The target was an inclusion body protein from Pseudomonas.

Target sequence: MSRIIDVSINFDTETILKKFPNASKDPNKPTFIPPEHIYMVTYQDNVISGQAGGELHLKGRVGDVVRWREQSISFGFEQSVILYGFVSDDPNHQLLEDPRALKAKVQTAVPNANNKTVPTCQVNENYYWRGDLLAQGKVTYHFKFMIIDRDCKCCGYFEWDPFITITN

Starting minibinder sequence: SEEASAERFLELLAELRRRYEAGELGPDGSAVVRREVRELREAYFPGLSKANKDRVYAVIGELRRLQYDMEEARRQ

In silico complex, binder last:
């Protein structure tokens, strides 16, 4: 039975922008950054190493699906983060299917100001990236991301390089 | 030693850069660079101090920028 491997990617966008004030404004030439302000979290059973770090090393099995979702630590109030590209050392996509951006409507509970113990629900449209695990092996990949300010202006284009291992 | 491993890693990155700039990696040179950087990270990152990892990341970043610049130049 295939499993869903959910990976939450949290970006300290304010610190990244402070440390990289001259980040690339060309989406084809993102600025490589060290991973120390990127926090990737998944279920512990899917971790080989690096839980809650920027170089999370996942494990999965053939037939599993990975879902990655990015967000800023400020919940989008100060900056948004958008993944926009994926490159790997598996150029023929034989181990990991080329990840693709998808969206889904999700009913989400939200706080109720009138009764804190009885939440209300709303439908949110969530974006995520999906990649299917096709064969045994190890894939080193990098995501390209942009940081967008409150005026929807791009502050820079960036990239970093996490890992995944696929078993049977 | 940890310091010796860091110095070796930096030396191999410098040689990889030289080969890449010289055109010695062939028409898929950028893909070769990505693969060799991955292999070097796997071999040398375990056990490095933060300070030495930061040195290596800076060099990897410089190499990544060179890759994009050379890829752009070839498309023109």
């Amino acid at each position: 039975m295939s499993r869903i491997i959910d990976v939450s990617i949290n970006f300290d966008t304010e610190t990244i922008l402070k440390k990289f004030p001259n980040a690339s404004k060309d989406p084809n030439k993102p600025t490589f950054i060290p991973p120390e302000h990127i926090y990737m979290v998944t279920y512990q059973d899917n971790v080989i190493s690096g839980q809650a770090g920027g170089e999370l090393h996942l494990k999965g099995r053939v037939g599993d699906v990975v879902r990655w979702r990015e967000q800023s630590i400020s919940f989008g109030f100060e900056q948004s983060v958008i993944l926009y590209g994926f490159v790997s050392d598996d150029p023929n996509h034989q181990l990991l299917e080329d990840p693709r951006a998808l969206k889904a409507k999700v009913q989400t509970a939200v706080p109720n100001a009138n009764n804190k113990t009885v939440p209300t629900c709303q439908v949110n449209e969530n974006y995520y990236w999906r990649g299917d695990l096709l064969a045994q092996g190890k894939v080193t990949y990098h995501f390209k991301f942009m940081i967008i300010d409150r005026d929807c202006k791009c502050c820079g284009y960036f990239e970093w390089d996490p890992f995944i291992t696929i078993t049977n | 030693s940890e310091e010796a491993s860091a110095e070796r890693f930096l030396e191999l990155l410098a040689e990889l850069r030289r080969r890449y700039e010289a055109g010695e990696l062939g028409p898929d040179g950028s893909a070769v660079v990505r693969r060799e950087v991955r292999e070097l990270r796997e071999a040398y990152f375990p056990g490095l101090s933060k300070a030495n990892k930061d040195r290596v990341y800076a060099v990897i970043g410089e190499l990544r920028r060179l890759q994009y610049d050379m890829e752009e130049a070839r498309r023109q």

All structures and effects on binding were computed rather than measured, with each outcome reflecting how a structure prediction model judged the interface.

## Step 1: R64H and Y68Q

The replacements R64H and Y68Q both fell in the binder's helix 3. R64 had rested on target F32 and E159 and formed salt bridges with E159 and D161. Y68 had lain against target K29, P30 and E159, hydrogen-bonding to the last.

The variant was predicted to bind more weakly, so the starting design remained the parent sequence, the best so far and the basis for the next replacement. H64 touched target F32 and H142 and hydrogen-bonded to D161, while Q68 touched K29 and hydrogen-bonded to E159 and the P30 backbone. Some new contacts from helix 2 apparently could not offset the lost salt bridges, the lost tyrosine ring, or both.

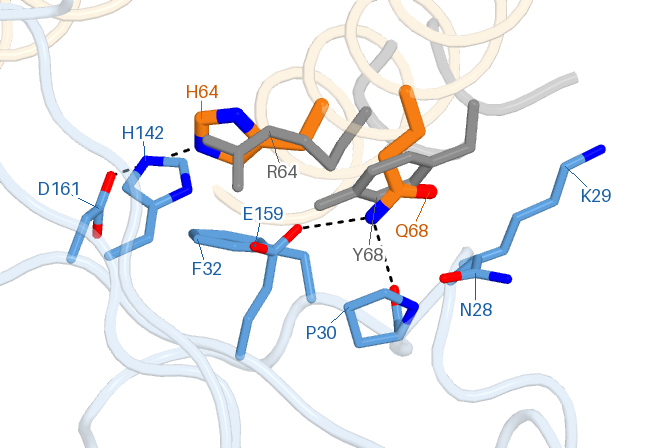
R64H and Y68Q near target K29, P30, F32, H142, E159 and D161, with old side chains gray, new ones orange and target residues blue. Dashes in these pictures mark polar contacts in a single prediction; a bond that most other predictions lack is treated as absent in the text.

## Step 2: R41H and D69E

R41H changed a helix 2 arginine that had formed salt bridges with target E55 and D161, hydrogen-bonded to the D161 backbone and leaned on F163. D69E lengthened a helix 3 residue paired with target K29.

The modelled interface deteriorated, and neither replacement was kept. H41 still reached target E55 and F163 but not D161, and E69 had no lasting partner. Histidine is shorter than arginine and mostly neutral, which probably suited this acidic patch poorly, although either replacement could have caused the decline.

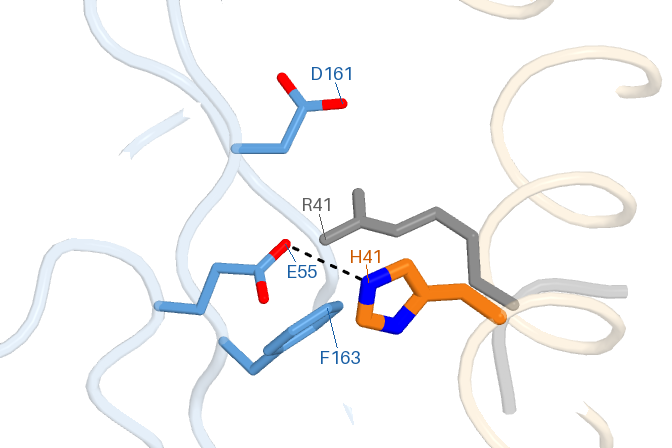
R41H beside target E55, D161 and F163.

## Step 3: Y68F and D69H

Y68F removed the hydroxyl that had bonded to target E159, and D69H removed the charge that had paired with target K29.

Predicted binding was much weaker, and the pair was discarded. The binder could no longer be placed reliably on the target, so no new contacts could be assigned. Losing neighboring polar links may have loosened this end of helix 3, but their separate contributions were unknown.

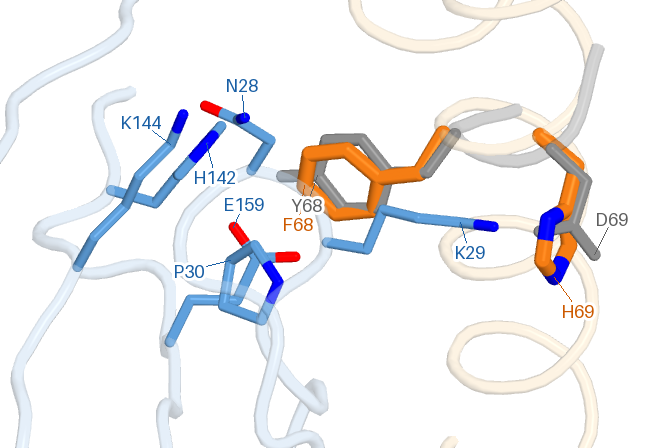
Y68F and D69H, laid onto the parent's pose, near target K29, P30 and E159.

## Step 4: L25F

L25F enlarged a binder loop residue that had made no consistent contact with the target.

The modelled interface was essentially unchanged, and the parent sequence was retained. F25 found no partner either, presumably because the position lay too far from the target.

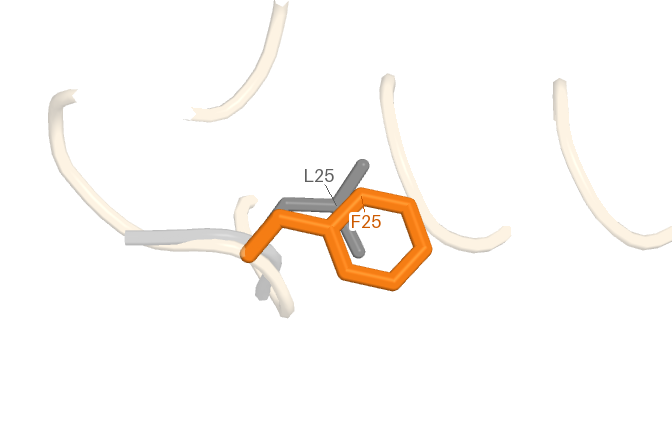
L25F, with no target residue near enough to be drawn.

## Step 5: F45H and Y68I

F45H altered a binder loop residue that had only grazed target E55. Alongside it, Y68I replaced the ring lying on target K29, P30 and E159.

This variant was predicted to bind far more weakly and was dropped. Its position on the target was uncertain. Isoleucine has neither the reach nor the hydroxyl of tyrosine, a plausible cause, though F45H may also have contributed.

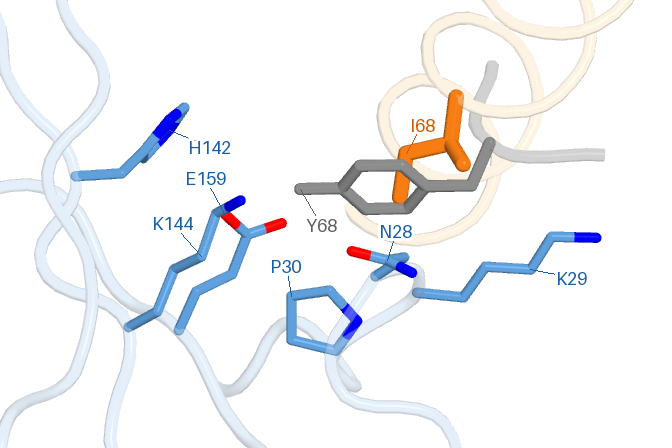
Y68I near target K29, P30 and E159.

## Step 6: Y57W

In helix 3, Y57W replaced a tyrosine that had nestled against target F32, P34 and P35 and hydrogen-bonded to E55.

Predicted binding stayed about the same, and Y57 was kept. W57 covered the same nonpolar residues without the hydrogen bond. Aromatic packing may have mattered more than that bond, or the larger ring may have compensated for its loss.

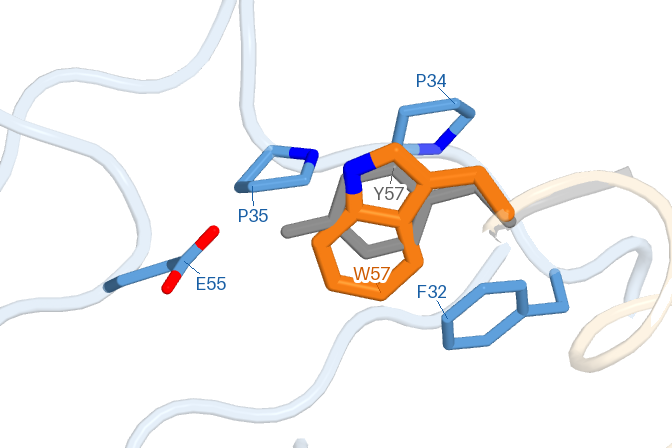
Y57W with target F32, P34, P35 and E55.

## Step 7: G61Y

G61Y put a large ring on helix 3 where glycine had just brushed target F32.

The modelled interface deteriorated sharply, so the glycine stayed. No dependable binding arrangement emerged. The helix probably passed too close to the target here to accommodate a bulky side chain.

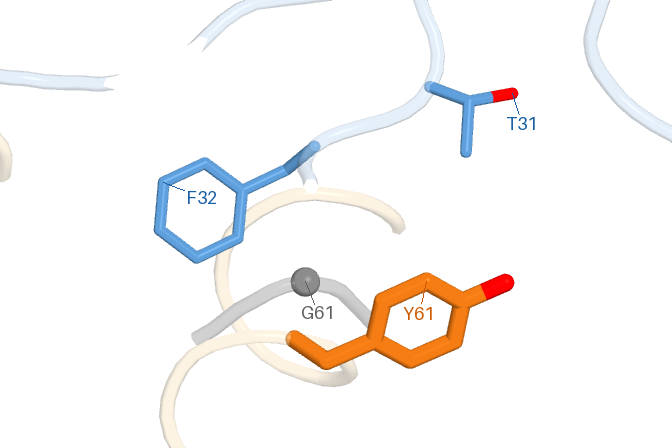
G61Y beside target T31 and F32.

## Step 8: Y68T

Y68T, made alone, changed the tyrosine that had contacted target K29, P30 and E159.

The design was predicted to bind much more weakly and was set aside. It could not be positioned with confidence, and this time position 68 alone was responsible. Threonine was probably too short to span the site. Among the replacements tried there, only glutamine, which could still hydrogen-bond to target E159, had appeared in a well-defined complex, suggesting a need for both reach and a hydrogen-bond donor.

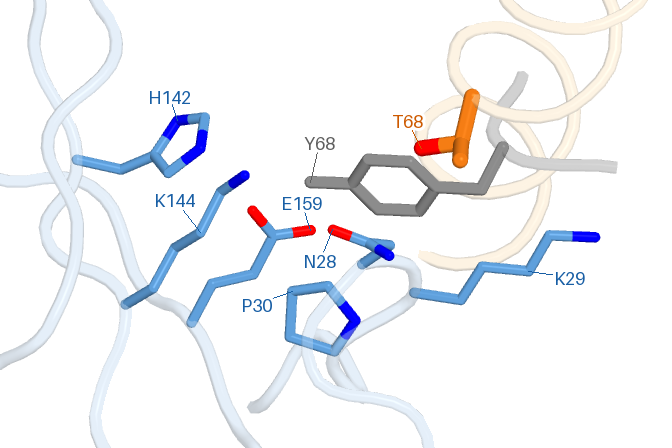
Y68T near target K29, P30 and E159.

## Step 9: R41N

R41N shortened and neutralized the binder residue that had engaged target E55, D161 and F163.

Weaker binding was predicted, and R41 was retained. N41 made no persistent contact with the target. As with histidine in step 2, the likely shortcoming was the lack of a long, positively charged side chain to reach the acidic groups.

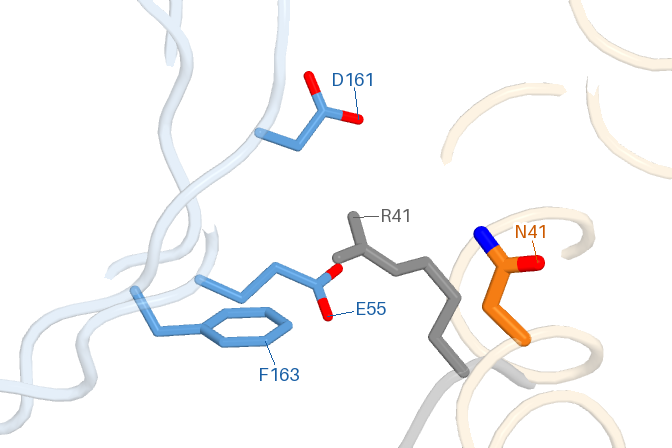
R41N with target E55, D161 and F163.

## Step 10: R38S and F45L

R38S replaced a helix 2 arginine that had lain against target D89 and T140, forming a salt bridge with D89. F45L changed the loop residue at the edge of target E55.

The modelled interface improved, and this variant became the parent sequence. S38 gave up D89 but touched and hydrogen-bonded to target T140, L45 still only skimmed E55, and binder R41 gained packing against target D161. A smaller residue at 38 may have let helix 2 settle more snugly, although neither replacement was tested alone.

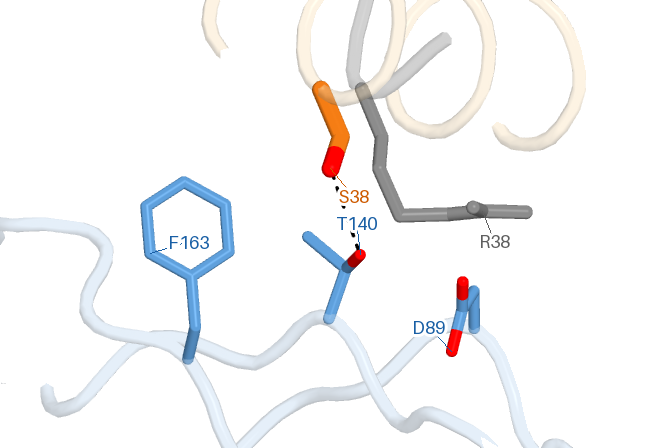
R38S near target D89, T140 and F163.

## Step 11: R34I

R34I lay a helical turn from binder S38. R34 had touched target V87 in the starting design, but in the current parent sequence it rested on target H142 and hydrogen-bonded to it.

The variant was predicted to bind more tightly, and I34 was carried forward. It fitted against target S88, D89, T140 and H142. Nearby, binder A31 gained contact with target D89 and P91, and binder R35 with D89. A compact nonpolar side chain seemed to seat helix 2 better on the target's strands, outweighing the loss of some packing by binder R41 and R64 and of the salt bridge from R64 to target D161.

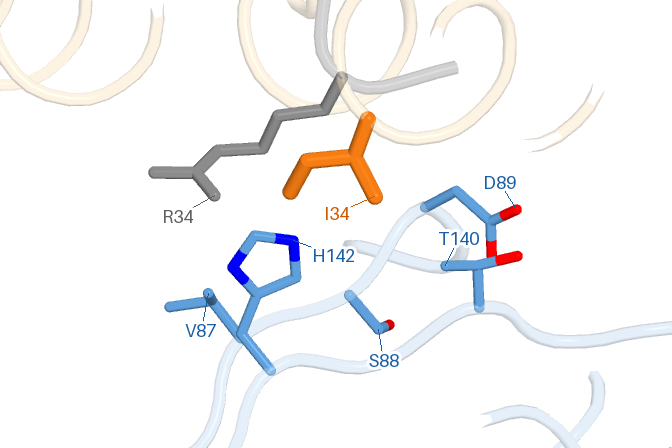
R34I among target V87, S88, D89, T140 and H142.

## Step 12: G61Y

G61Y was now made in the updated parent sequence, where the glycine still lay in glancing contact with target F32.

Predicted binding fell steeply, and the replacement was rejected. Y61 rested on target T31, while binder R41 lost its hydrogen bond to the backbone of target D161. The ring may have acted as a wedge, gaining a local contact at the expense of the overall fit.

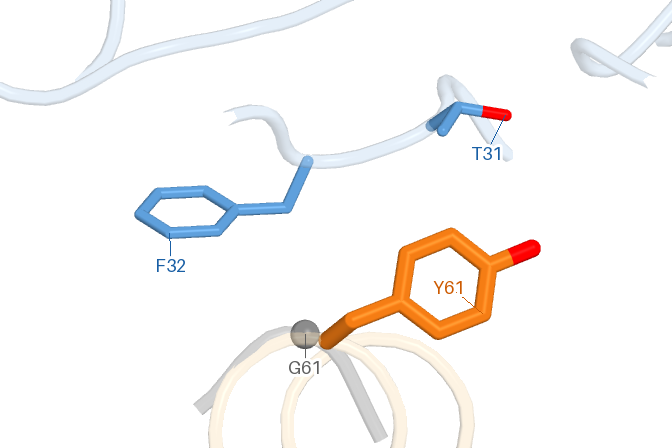
G61Y next to target T31 and F32.

## Step 13: I34T

I34T put a smaller, more polar residue where isoleucine had met target S88, D89, T140 and H142.

The modelled interface deteriorated greatly, so I34 remained. T34 held no stable contact, and binder A31 and R35 lost theirs, although R64 recovered its earlier interactions with target E159 and D161. Threonine is branched like isoleucine, so nonpolar bulk, more than branching, was probably what held this part of the helix down.

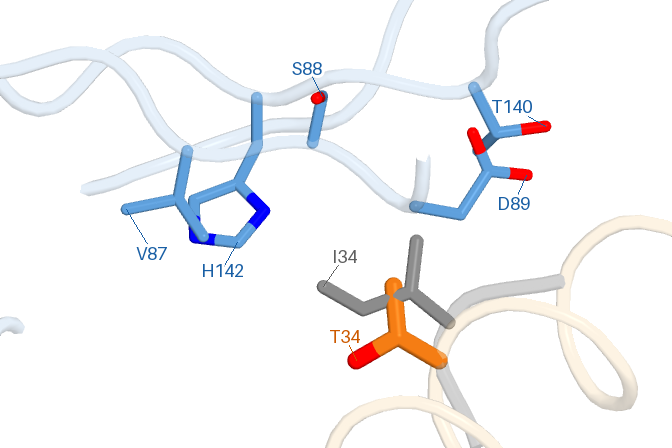
I34T among target V87, S88, D89, T140 and H142.

## Step 14: S30E

S30E introduced a longer, acidic side chain at a helix 2 position that had no regular target partner.

Tighter binding was predicted, making this the new parent sequence. E30 itself only grazed target V87, but binder I34 now packed against V87 as well. The contacts did not fully explain the gain. Glutamate favors helices more than serine does and may have steadied this segment.

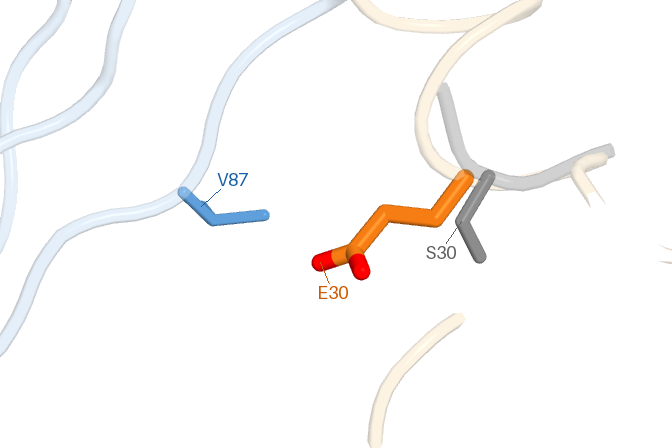
S30E beside target V87.

## Step 15: R35K and K50E

R35K conserved the charge of a helix 2 residue lying on target D89. K50E reversed the charge of a helix 3 residue that had formed a salt bridge with target E36.

The modelled interface neither improved nor deteriorated appreciably, and the parent sequence stood. K35 kept the contact with D89, whereas E50 sat near the like charge of E36. The original salt bridge probably contributed little, unless the replacements offset each other.

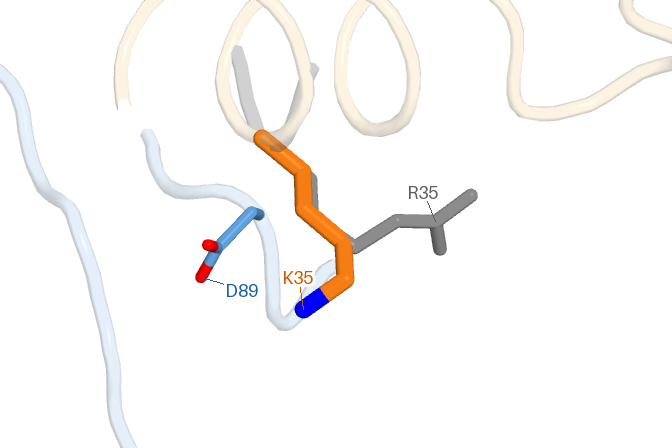
R35K beside target D89.

## Step 16: E30K and E72D

E30K reversed the binder's charge near target V87. E72D shortened a helix 3 residue that had formed a salt bridge with target K29 while lying close to the acidic D26.

The variant was predicted to bind far more weakly and was not adopted. K30 still grazed V87, and D72 kept the salt bridge. Binder I34 lost its contact with target V87, while binder R64 gained links to target H142 and D161. Poorer seating of I34 would be consistent with step 14, but these modest shifts did not readily explain so large a decline, and either replacement could have been responsible.

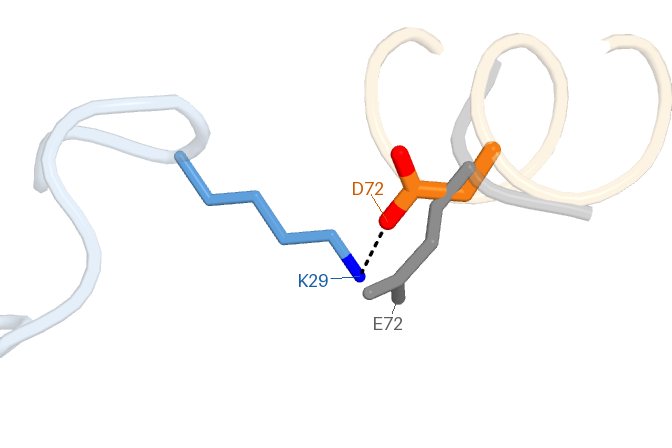
E72D beside target K29.

## The resulting design

The best design came from step 14 and carried S30E, R34I, R38S and F45L. It had a confidently modelled interface and was predicted to bind far more tightly than the starting design.

Final sequence: SEEASAERFLELLAELRRRYEAGELGPDGEAVVIREVSELREAYLPGLSKANKDRVYAVIGELRRLQYDMEEARRQ

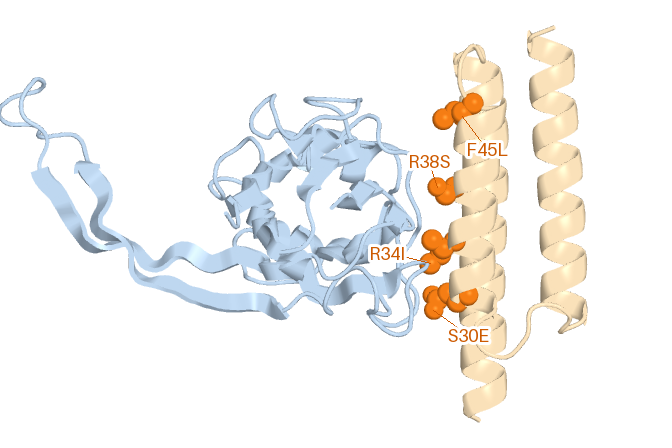
The final complex, with the target pale blue, the binder pale orange and the side chains that differ from the start as orange spheres.

On binder helix 2, the predictions favored a compact hydrophobic residue at 34, where isoleucine covered target V87, S88, D89, T140 and H142, and a long cationic one at 41, where arginine joined target E55 and D161. They also favored glutamate over serine at 30, and a small polar serine at 38 when combined with leucine at loop position 45.

On helix 3, they favored an aromatic ring at 57 against target F32, P34 and P35, glycine over tyrosine at 61, and tyrosine at 68 to span target K29, P30 and E159. The best design also kept R64 opposite target E159, and D69 and E72 opposite target K29, although these were changed only alongside other positions. Binder positions 25, 35 and 50 tolerated the replacements tried. The changes to avoid, by these predictions, were added bulk at 61, shorter side chains at 41 or 68, and a small polar residue at 34.